The target was a bacterial TfoX N-terminal domain-containing protein.

Target sequence: MAYDEEAAGRVRRCLSAIEGVTEIRMMGGLVFCVNGHMCCGVTGPALMVRVGPDRHAGALAEPSVRPLDIGGGRRPRAFVCVDPAGYADDAALAAWVGRGLAFVGSLAPKKTRQPKKRKPGTGG

Starting nanobody, numbered sequentially along the chain: QLQLVESGGGLVQAGGSMRLSCAASRNVLIFSMGWHRQAPGKQRELVAKIDIYGTDYADSVKGRFTISRDNTKNTVYLQMNSLKVEDTAVYYCAATVFGRRKEYWGQGTQVTVSS

A model of the two together, with the target as the first chain:
Amino acid sequence: MAYDEEAAGRVRRCLSAIEGVTEIRMMGGLVFCVNGHMCCGVTGPALMVRVGPDRHAGALAEPSVRPLDIGGGRRPRAFVCVDPAGYADDAALAAWVGRGLAFVGSLAPKKTRQPKKRKPGTGG
Amino acid sequence: QLQLVESGGGLVQAGGSMRLSCAASRNVLIFSMGWHRQAPGKQRELVAKIDIYGTDYADSVKGRFTISRDNTKNTVYLQMNSLKVEDTAVYYCAATVFGRRKEYWGQGTQVTVSS
């Protein structure tokens, strides 16, 4: 299954300020991983976004959004698909990519972290 | 790379209003954007933040300060109303890259509230 390379290029440019981004071919498309966690991707013409289970139902209620179907009736509850109309302009694309990044940022890092006091300037 | 430039600071009377701007060198929708401040002799503290899901504020500024974003200008604002002398600080714009891995900071802008 092919993926829209122009859309993938747009996502890649959106992520250009983010360190730790890798790309993997899987789920019938191109997946962007951030710090080892699947964040978002492109499958056929659609954008895949890992919004997480708590925000899945809300995202599905938005226009141009469908469940991700990875075959065999499997629909991962952490992911949605966004049809091209839903990410047509760069601001809409960036917002969807940002939802994926927000969820991935809530996950435990892949590397061990030493106990450190949180700096006030790193809130978020 | 992302560069952030604050503007709009200066001297203002207590009870007054001021609007800070943070101009970004690119679209910032993928970041958690925030305003922080550091008063003399104090630790830097988060004042307000905005991301794709909403806004959040320090208790000391709730109801007086409003963070907002204009995506067409790649700019984040902090509207500060009912200013108090204790709001005197250097205000910094920051972009947080998911988790705690990478932060981008502006140079800061001084806000001085006189009685």

Binding was never measured, and all structures and outcomes described here are computed predictions.

## Trial 1

The first trial examined F98Y/R100S in the binder's CDR3. Phe98 had rested against target Leu101, Ala102 and Gly105, while Arg100 had no stable partner. Predicted binding was enhanced, and the variant became the parent sequence. Tyr98 contacted target Val34, Val104 and Gly105, and Ser100 grazed target Ala17 and Ile18. Either the repositioned ring or the removal of a long, charged side chain may have helped.

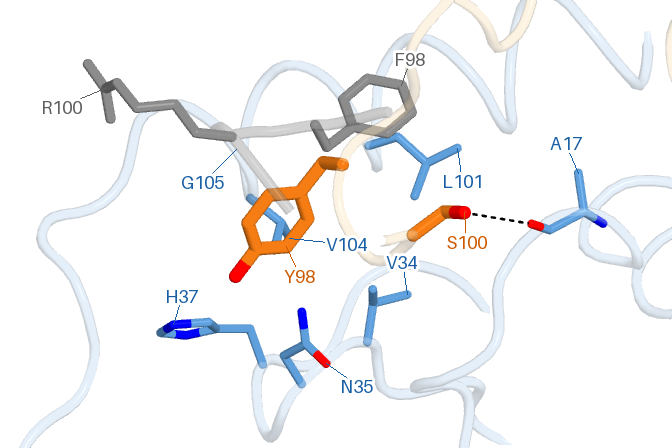
F98Y/R100S near target Val34, Leu101, Val104 and Gly105, with old side chains gray, new ones orange and target residues blue. The close-ups each come from a single predicted structure, whose polar contacts are dashed; a bond that most other predictions lack is treated as absent in the text.

## Trial 2

N27F/I52W replaced Asn27 in CDR1, which had brushed target Ala91 and Ala94, and Ile52 in CDR2, which had lain against target Ala95 and Arg99. In silico, affinity declined sharply relative to the parent sequence. The binder could not be placed reliably. One or both aromatic rings may have been too bulky for this helical surface.

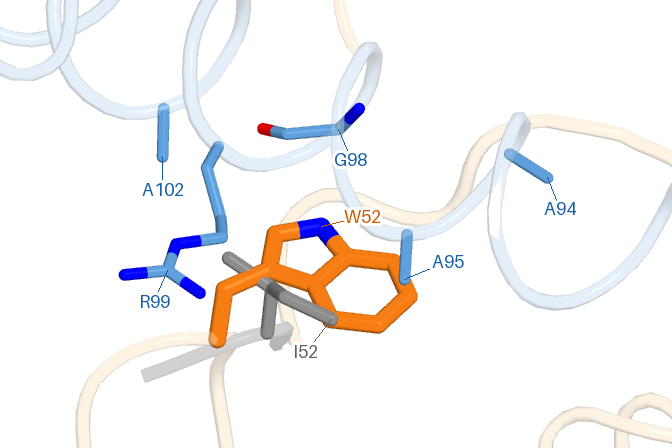
I52W beside target Ala95, Gly98 and Arg99.

## Trial 3

I52L/S100R altered Ile52, seated on target Ala95 and Arg99, and Ser100, in marginal contact with target Ala17 and Ile18. Predicted binding fell steeply. Leu52 added target Gly98, and Arg100 formed a salt bridge and a hydrogen bond with target Glu19, but the pose shifted and binder Tyr53 lost target Arg99. The displacement, attributable to neither change alone, may have outweighed the new polar contacts.

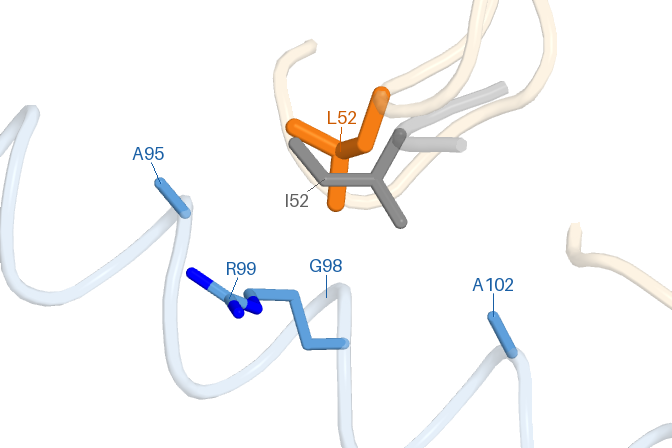
I52L with target Ala95, Gly98, Arg99 and Ala102.

## Trial 4

F31M removed the CDR1 ring that had covered target Ala17. Against the parent sequence, it was predicted to give a much poorer binder. No dependable model of the complex emerged. Flexible methionine may have lacked the flat, rigid shape needed to support the loop against the target.

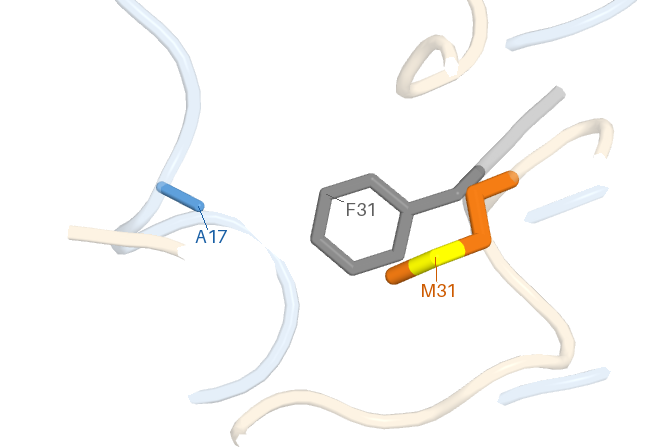
F31M next to target Ala17.

## Trial 5

R26I/G99N changed Arg26 in CDR1, which had skimmed target Arg13, Cys14, Ser16 and Ala17, and Gly99 in CDR3, whose backbone had hydrogen-bonded to that of target Glu19. The modelled binder underperformed the parent sequence. Ile26 only grazed target Ala17, while Asn99 met target Gly105 and hydrogen-bonded to the Leu107 backbone. Binder Ile30 lost target Cys14 and Val97, and binder Phe31 lost target Ala17, suggesting that looser CDR1 packing was the cost.

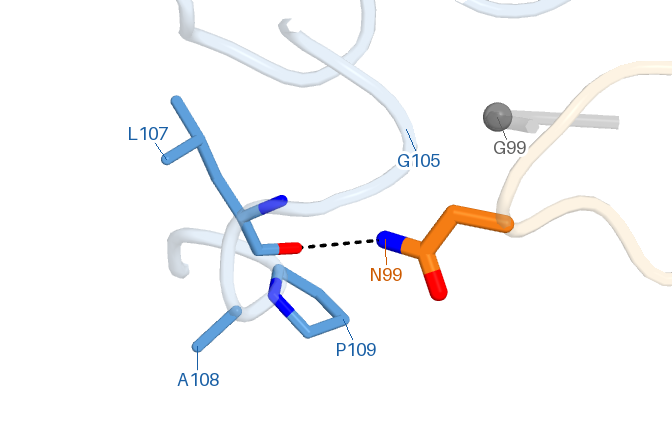
G99N near target Gly105 and Leu107, with the old binder superposed on the new pose.

## Trial 6

S32I replaced a CDR1 serine that had no persistent target contact. It left a stronger predicted binder and was carried into the parent sequence. Ile32 also stayed off the target, but binder Ile30 gained target Gly98, binder Tyr104 met target Ala17, and the binder's Gly99 backbone hydrogen-bonded to target Asn35. The benefit was probably indirect, with the branched, nonpolar side chain bracing the binding loops.

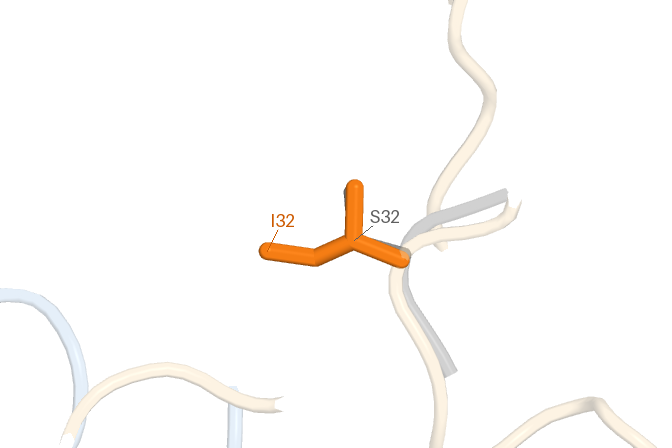
S32I, with no target residue near enough to be drawn.

## Trial 7

This trial examined I30L, at a CDR1 position nestled among target Cys14, Ile18, Val97, Gly98 and Leu101. Computed binding was greatly diminished, and the binder's placement became uncertain. Leucine matches isoleucine in size but branches farther from the backbone, a shape that the loop, with its existing neighbours, may have accommodated poorly.

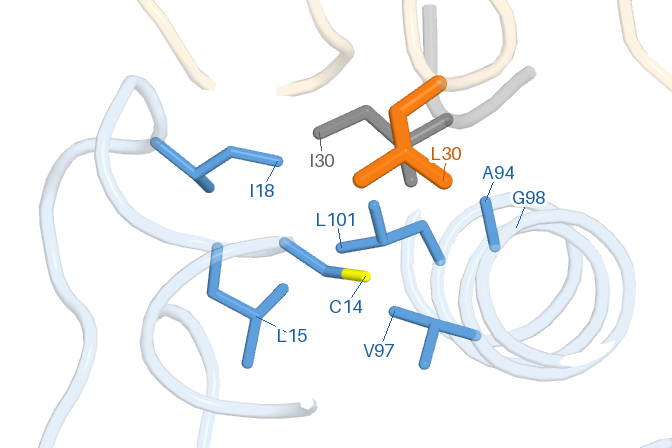
I30L among target Cys14, Ile18, Val97, Gly98 and Leu101.

## Trial 8

S100T added a methyl group to binder Ser100, which had lightly touched target Glu19 and Asn35. In silico, affinity was about on par with the parent sequence, which was retained. Thr100 made similarly faint contact with those residues and with target Val34. This peripheral position apparently accepted either small hydroxyl side chain.

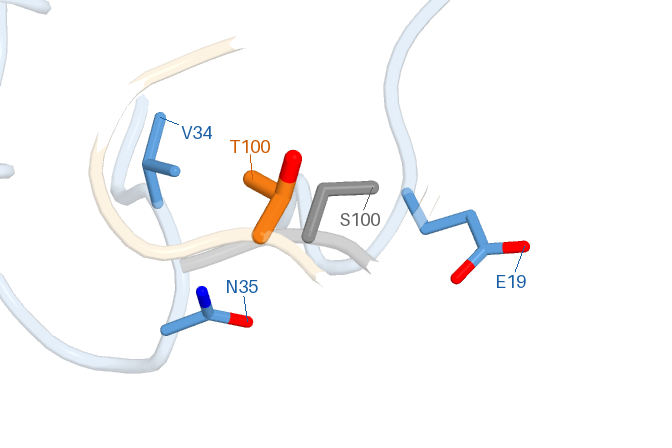
S100T near target Glu19, Val34 and Asn35.

## Trial 9

F31V/Y53R replaced Phe31, which had contacted target Ala17, and Tyr53 in CDR2, which had leaned on target Arg55, Arg99 and Ala102. Predicted binding dropped markedly, leaving no trustworthy pose. Valine may have been too small to replace the ring, and Arg53 may have been repelled by the target arginines, but the effects were not separated.

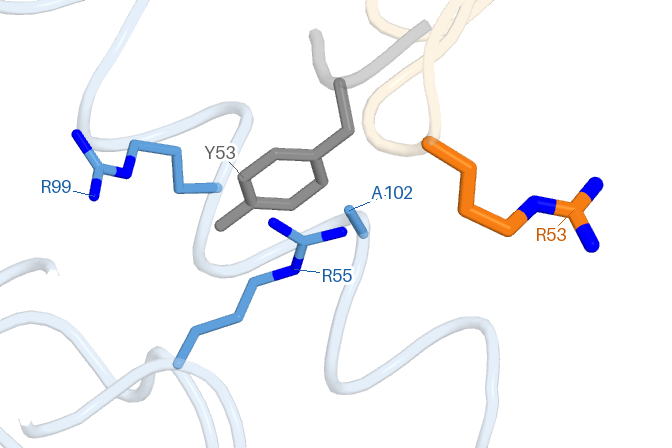
Y53R near target Arg55, Arg99 and Ala102, with the variant superposed on the earlier design's pose.

## Trial 10

G99M added a side chain where the CDR3 backbone had hydrogen-bonded to target Asn35. It was predicted to yield a poorer binder than the parent sequence. Met99 kept that bond and packed against target Asn35, His37 and Val104, while binder Ile30 lost target Gly98. Glycine's backbone freedom may have been worth more than the extra packing, consistent with the earlier Asn99 variant.

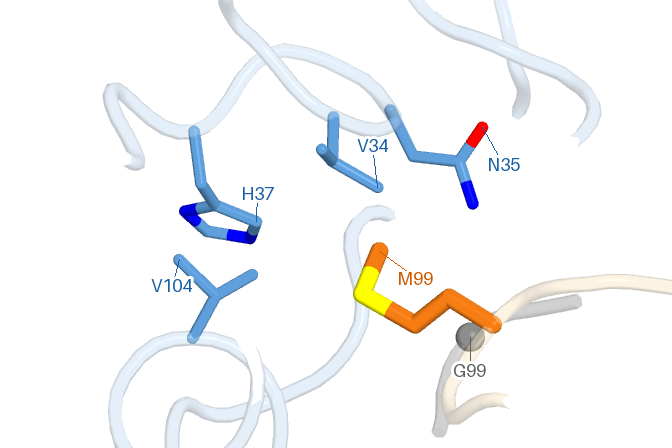
G99M with target Val34, Asn35, His37 and Val104.

## Trial 11

R26L/Y53W/Y98N involved every CDR. Arg26 had hydrogen-bonded to the target's Cys14 backbone, Tyr53 had contacted target Arg55, Arg99 and Ala102, and Tyr98 had rested on target Gly105. With these changes, the binder fell far short of the parent sequence in the prediction. No reliable pose remained to show whether the missing hydrogen-bond donor, the enlarged ring or the removed ring was responsible.

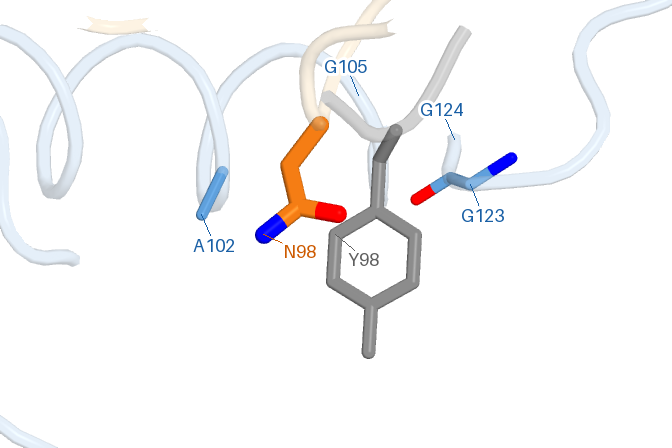
Y98N near target Ala102 and Gly105.

## Trial 12

I30L/I52V altered Ile30, set among target Cys14, Ile18, Val97, Gly98 and Leu101, and Ile52, set against target Ala95 and Arg99. The pair left a far weaker predicted binder. Leu30 lost target Gly98, and Val52 exchanged target Ala95 for Gly98. Although binder Tyr98 gained target Leu101, binder Leu29 lost target Ala95, and the hydrogen bonds from binder Arg26 and Gly99 disappeared. Small differences in shape seemed to spread across the interface.

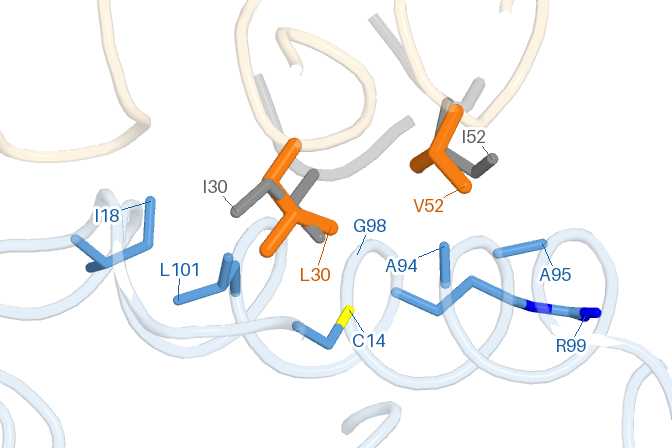
I30L/I52V with target Cys14, Ile18, Ala95, Gly98, Arg99 and Leu101.

## Trial 13

Here Y53L was examined, replacing the ring that had lain against target Arg55, Arg99 and Ala102. Modelled binding was strongly diminished. Leu53 kept target Arg55 and Ala102 but lost Arg99. Elsewhere, binder Tyr98 gained target Leu101 and binder Tyr104 lost target Ala17. Tyrosine can engage arginine through stacking and cation–π attraction, which an aliphatic side chain probably could not replace.

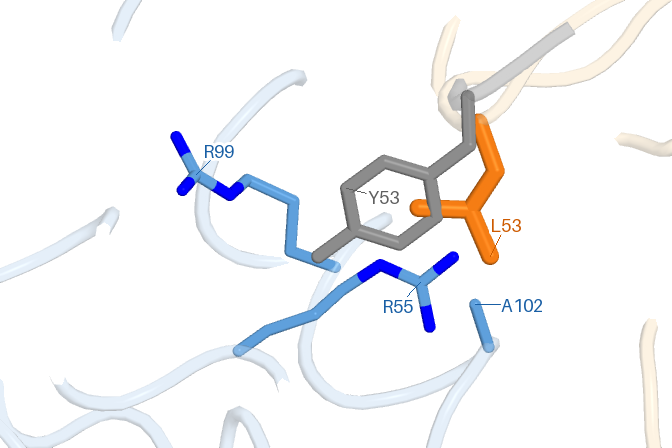
Y53L beside target Arg55, Arg99 and Ala102.

## Trial 14

N27T/Y53L combined the same change beside the target arginines with replacement of Asn27, which had brushed target Ala91 and Ala94. Computed affinity declined far below that of the parent sequence. Thr27 settled against target Ala94, but Leu53 again missed target Arg99, and binder Arg26 lost its hydrogen bond to target Cys14. The added packing apparently could not make up for the missing tyrosine.

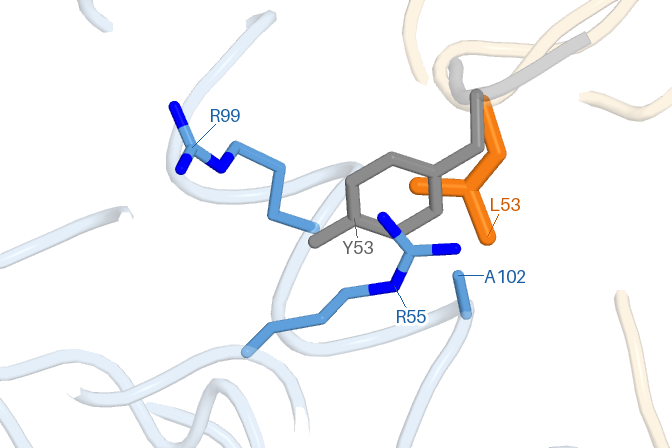
Y53L in the double variant, with target Arg55, Arg99 and Ala102.

## Trial 15

L29F/I30M/K102R changed Leu29, which had covered target Ala91, Ala94 and Ala95, Ile30, which had occupied the nonpolar patch around target Val97, and Lys102 in CDR3, which had lain against target Glu19. Predicted binding went down sharply, and the bound arrangement was unresolved. Reshaping adjacent CDR1 packing residues was a plausible cause, though a contribution from Arg102 could not be excluded.

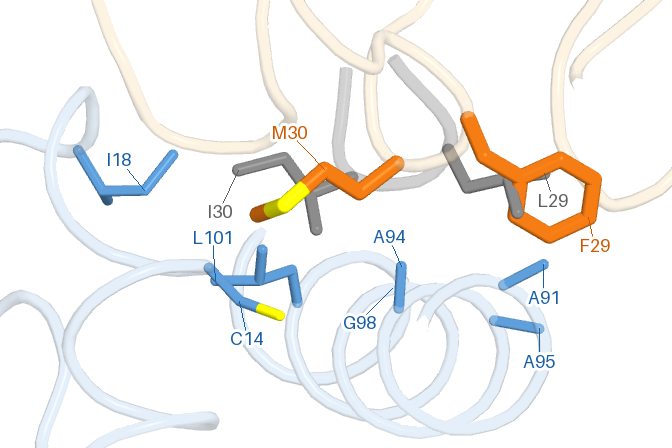
L29F/I30M near target Cys14, Ile18, Ala91, Ala94, Ala95 and Leu101.

## Trial 16

Y53W alone enlarged the binder ring facing target Arg55, Arg99 and Ala102. The variant was expected to be a much poorer binder than the parent sequence, and it could not be positioned with confidence. Together with Y53L, this suggested that the site depended on tyrosine's particular size or hydroxyl group, with neither hydrophobicity nor aromaticity sufficient.

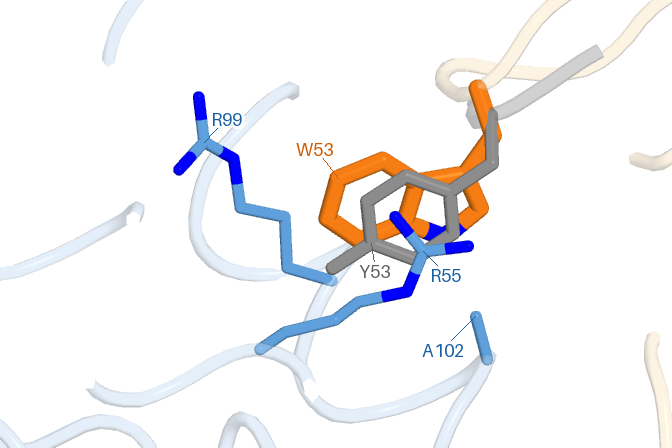
Y53W with target Arg55, Arg99 and Ala102.

## Trial 17

I30L/S100R replaced Ile30, in the patch lined by target Cys14, Ile18, Val97 and Leu101, and Ser100, at the fringe of target Glu19 and Asn35. With both in place, the modelled binder underperformed the parent sequence by a wide margin. As with I30L alone, no credible pose was found, so arginine in CDR3 apparently did not offset the CDR1 change.

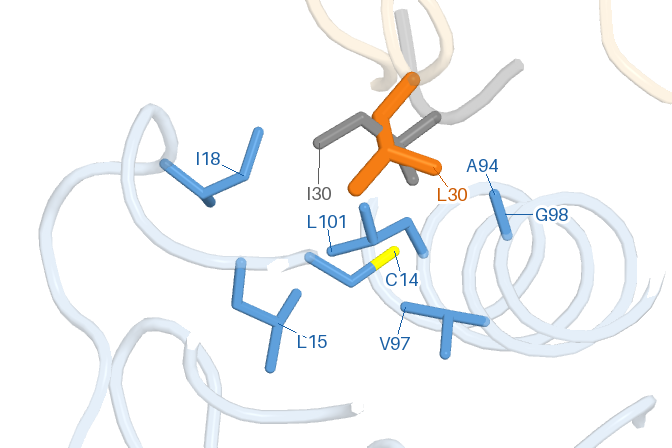
I30L in the double variant, among target Cys14, Ile18, Val97 and Leu101.

## Trial 18

V28P/I30L/R101K changed Val28 in CDR1, which had no lasting target contact, Ile30, which had contacted target Cys14, Ile18, Val97, Gly98 and Leu101, and Arg101 in CDR3, which had grazed target Glu19. The combination left a stronger predicted binder and became the parent sequence.

Leu30 packed against target Cys14, Ala94, Val97 and Leu101, while neither Pro28 nor Lys101 held a target contact. Binder Arg26 traded its hydrogen bond for packing against target Ala17, binder Asn27 reached target Ala94, and binder Phe31 moved from target Ala17 to Ile18. Binder Tyr53 lost target Ala102. Proline restricts the backbone and may have reshaped CDR1 to suit leucine, although its effect was not isolated from that of R101K.

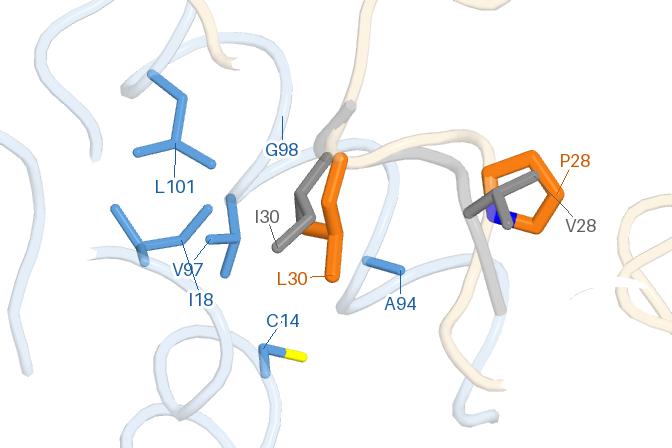
V28P/I30L with target Cys14, Ile18, Ala94, Val97 and Leu101.

## Final design

The best design overall came from trial 18. It carried V28P/I30L/S32I/F98Y/R100S/R101K and was predicted to bind far better than the starting nanobody, with a confidently modelled interface.

Final sequence: QLQLVESGGGLVQAGGSMRLSCAASRNPLLFIMGWHRQAPGKQRELVAKIDIYGTDYADSVKGRFTISRDNTKNTVYLQMNSLKVEDTAVYYCAATVYGSKKEYWGQGTQVTVSS

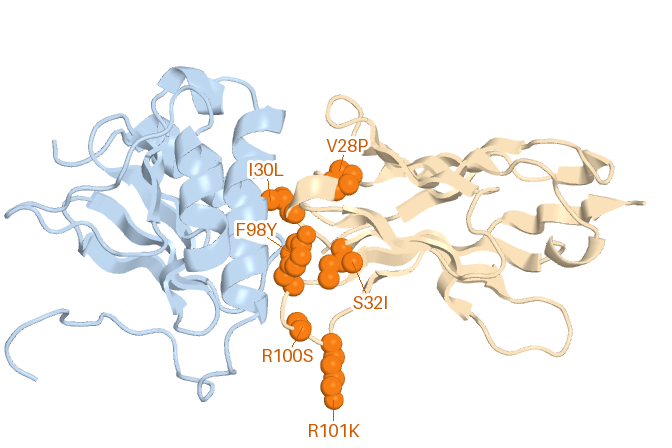
The final complex, with the target pale blue, the binder pale orange and side chains differing from the start as orange spheres.

## What the predictions favored

The predictions favored closely fitted nonpolar side chains along the target helix spanning Ala91 to Gly105. Binder Leu29 covered target Ala91, Ala94 and Ala95, binder Leu30 bridged that helix and target Cys14, and binder Ile52 met target Ala95, Gly98 and Arg99. Aromatic residues completed the interface, with Phe31 on target Ile18, Tyr53 on target Arg55 and Arg99, and Tyr98 on target Leu101 and Ala102. Binder Arg26 and Asn27 added packing alongside. In supporting positions, isoleucine was favored at 32 and glycine at 99, while position 100 accepted serine or threonine.

The changes to avoid were methionine at binder position 31 or 99, and leucine or tryptophan at 53. Every replacement of Ile52 also fared poorly, though none was tested alone. Position 30 called for a branched aliphatic residue, with leucine favored over isoleucine only in the company of V28P/R101K. Extra CDR3 contacts, even a salt bridge, brought no predicted benefit when packing by CDR1 or CDR2 was lost.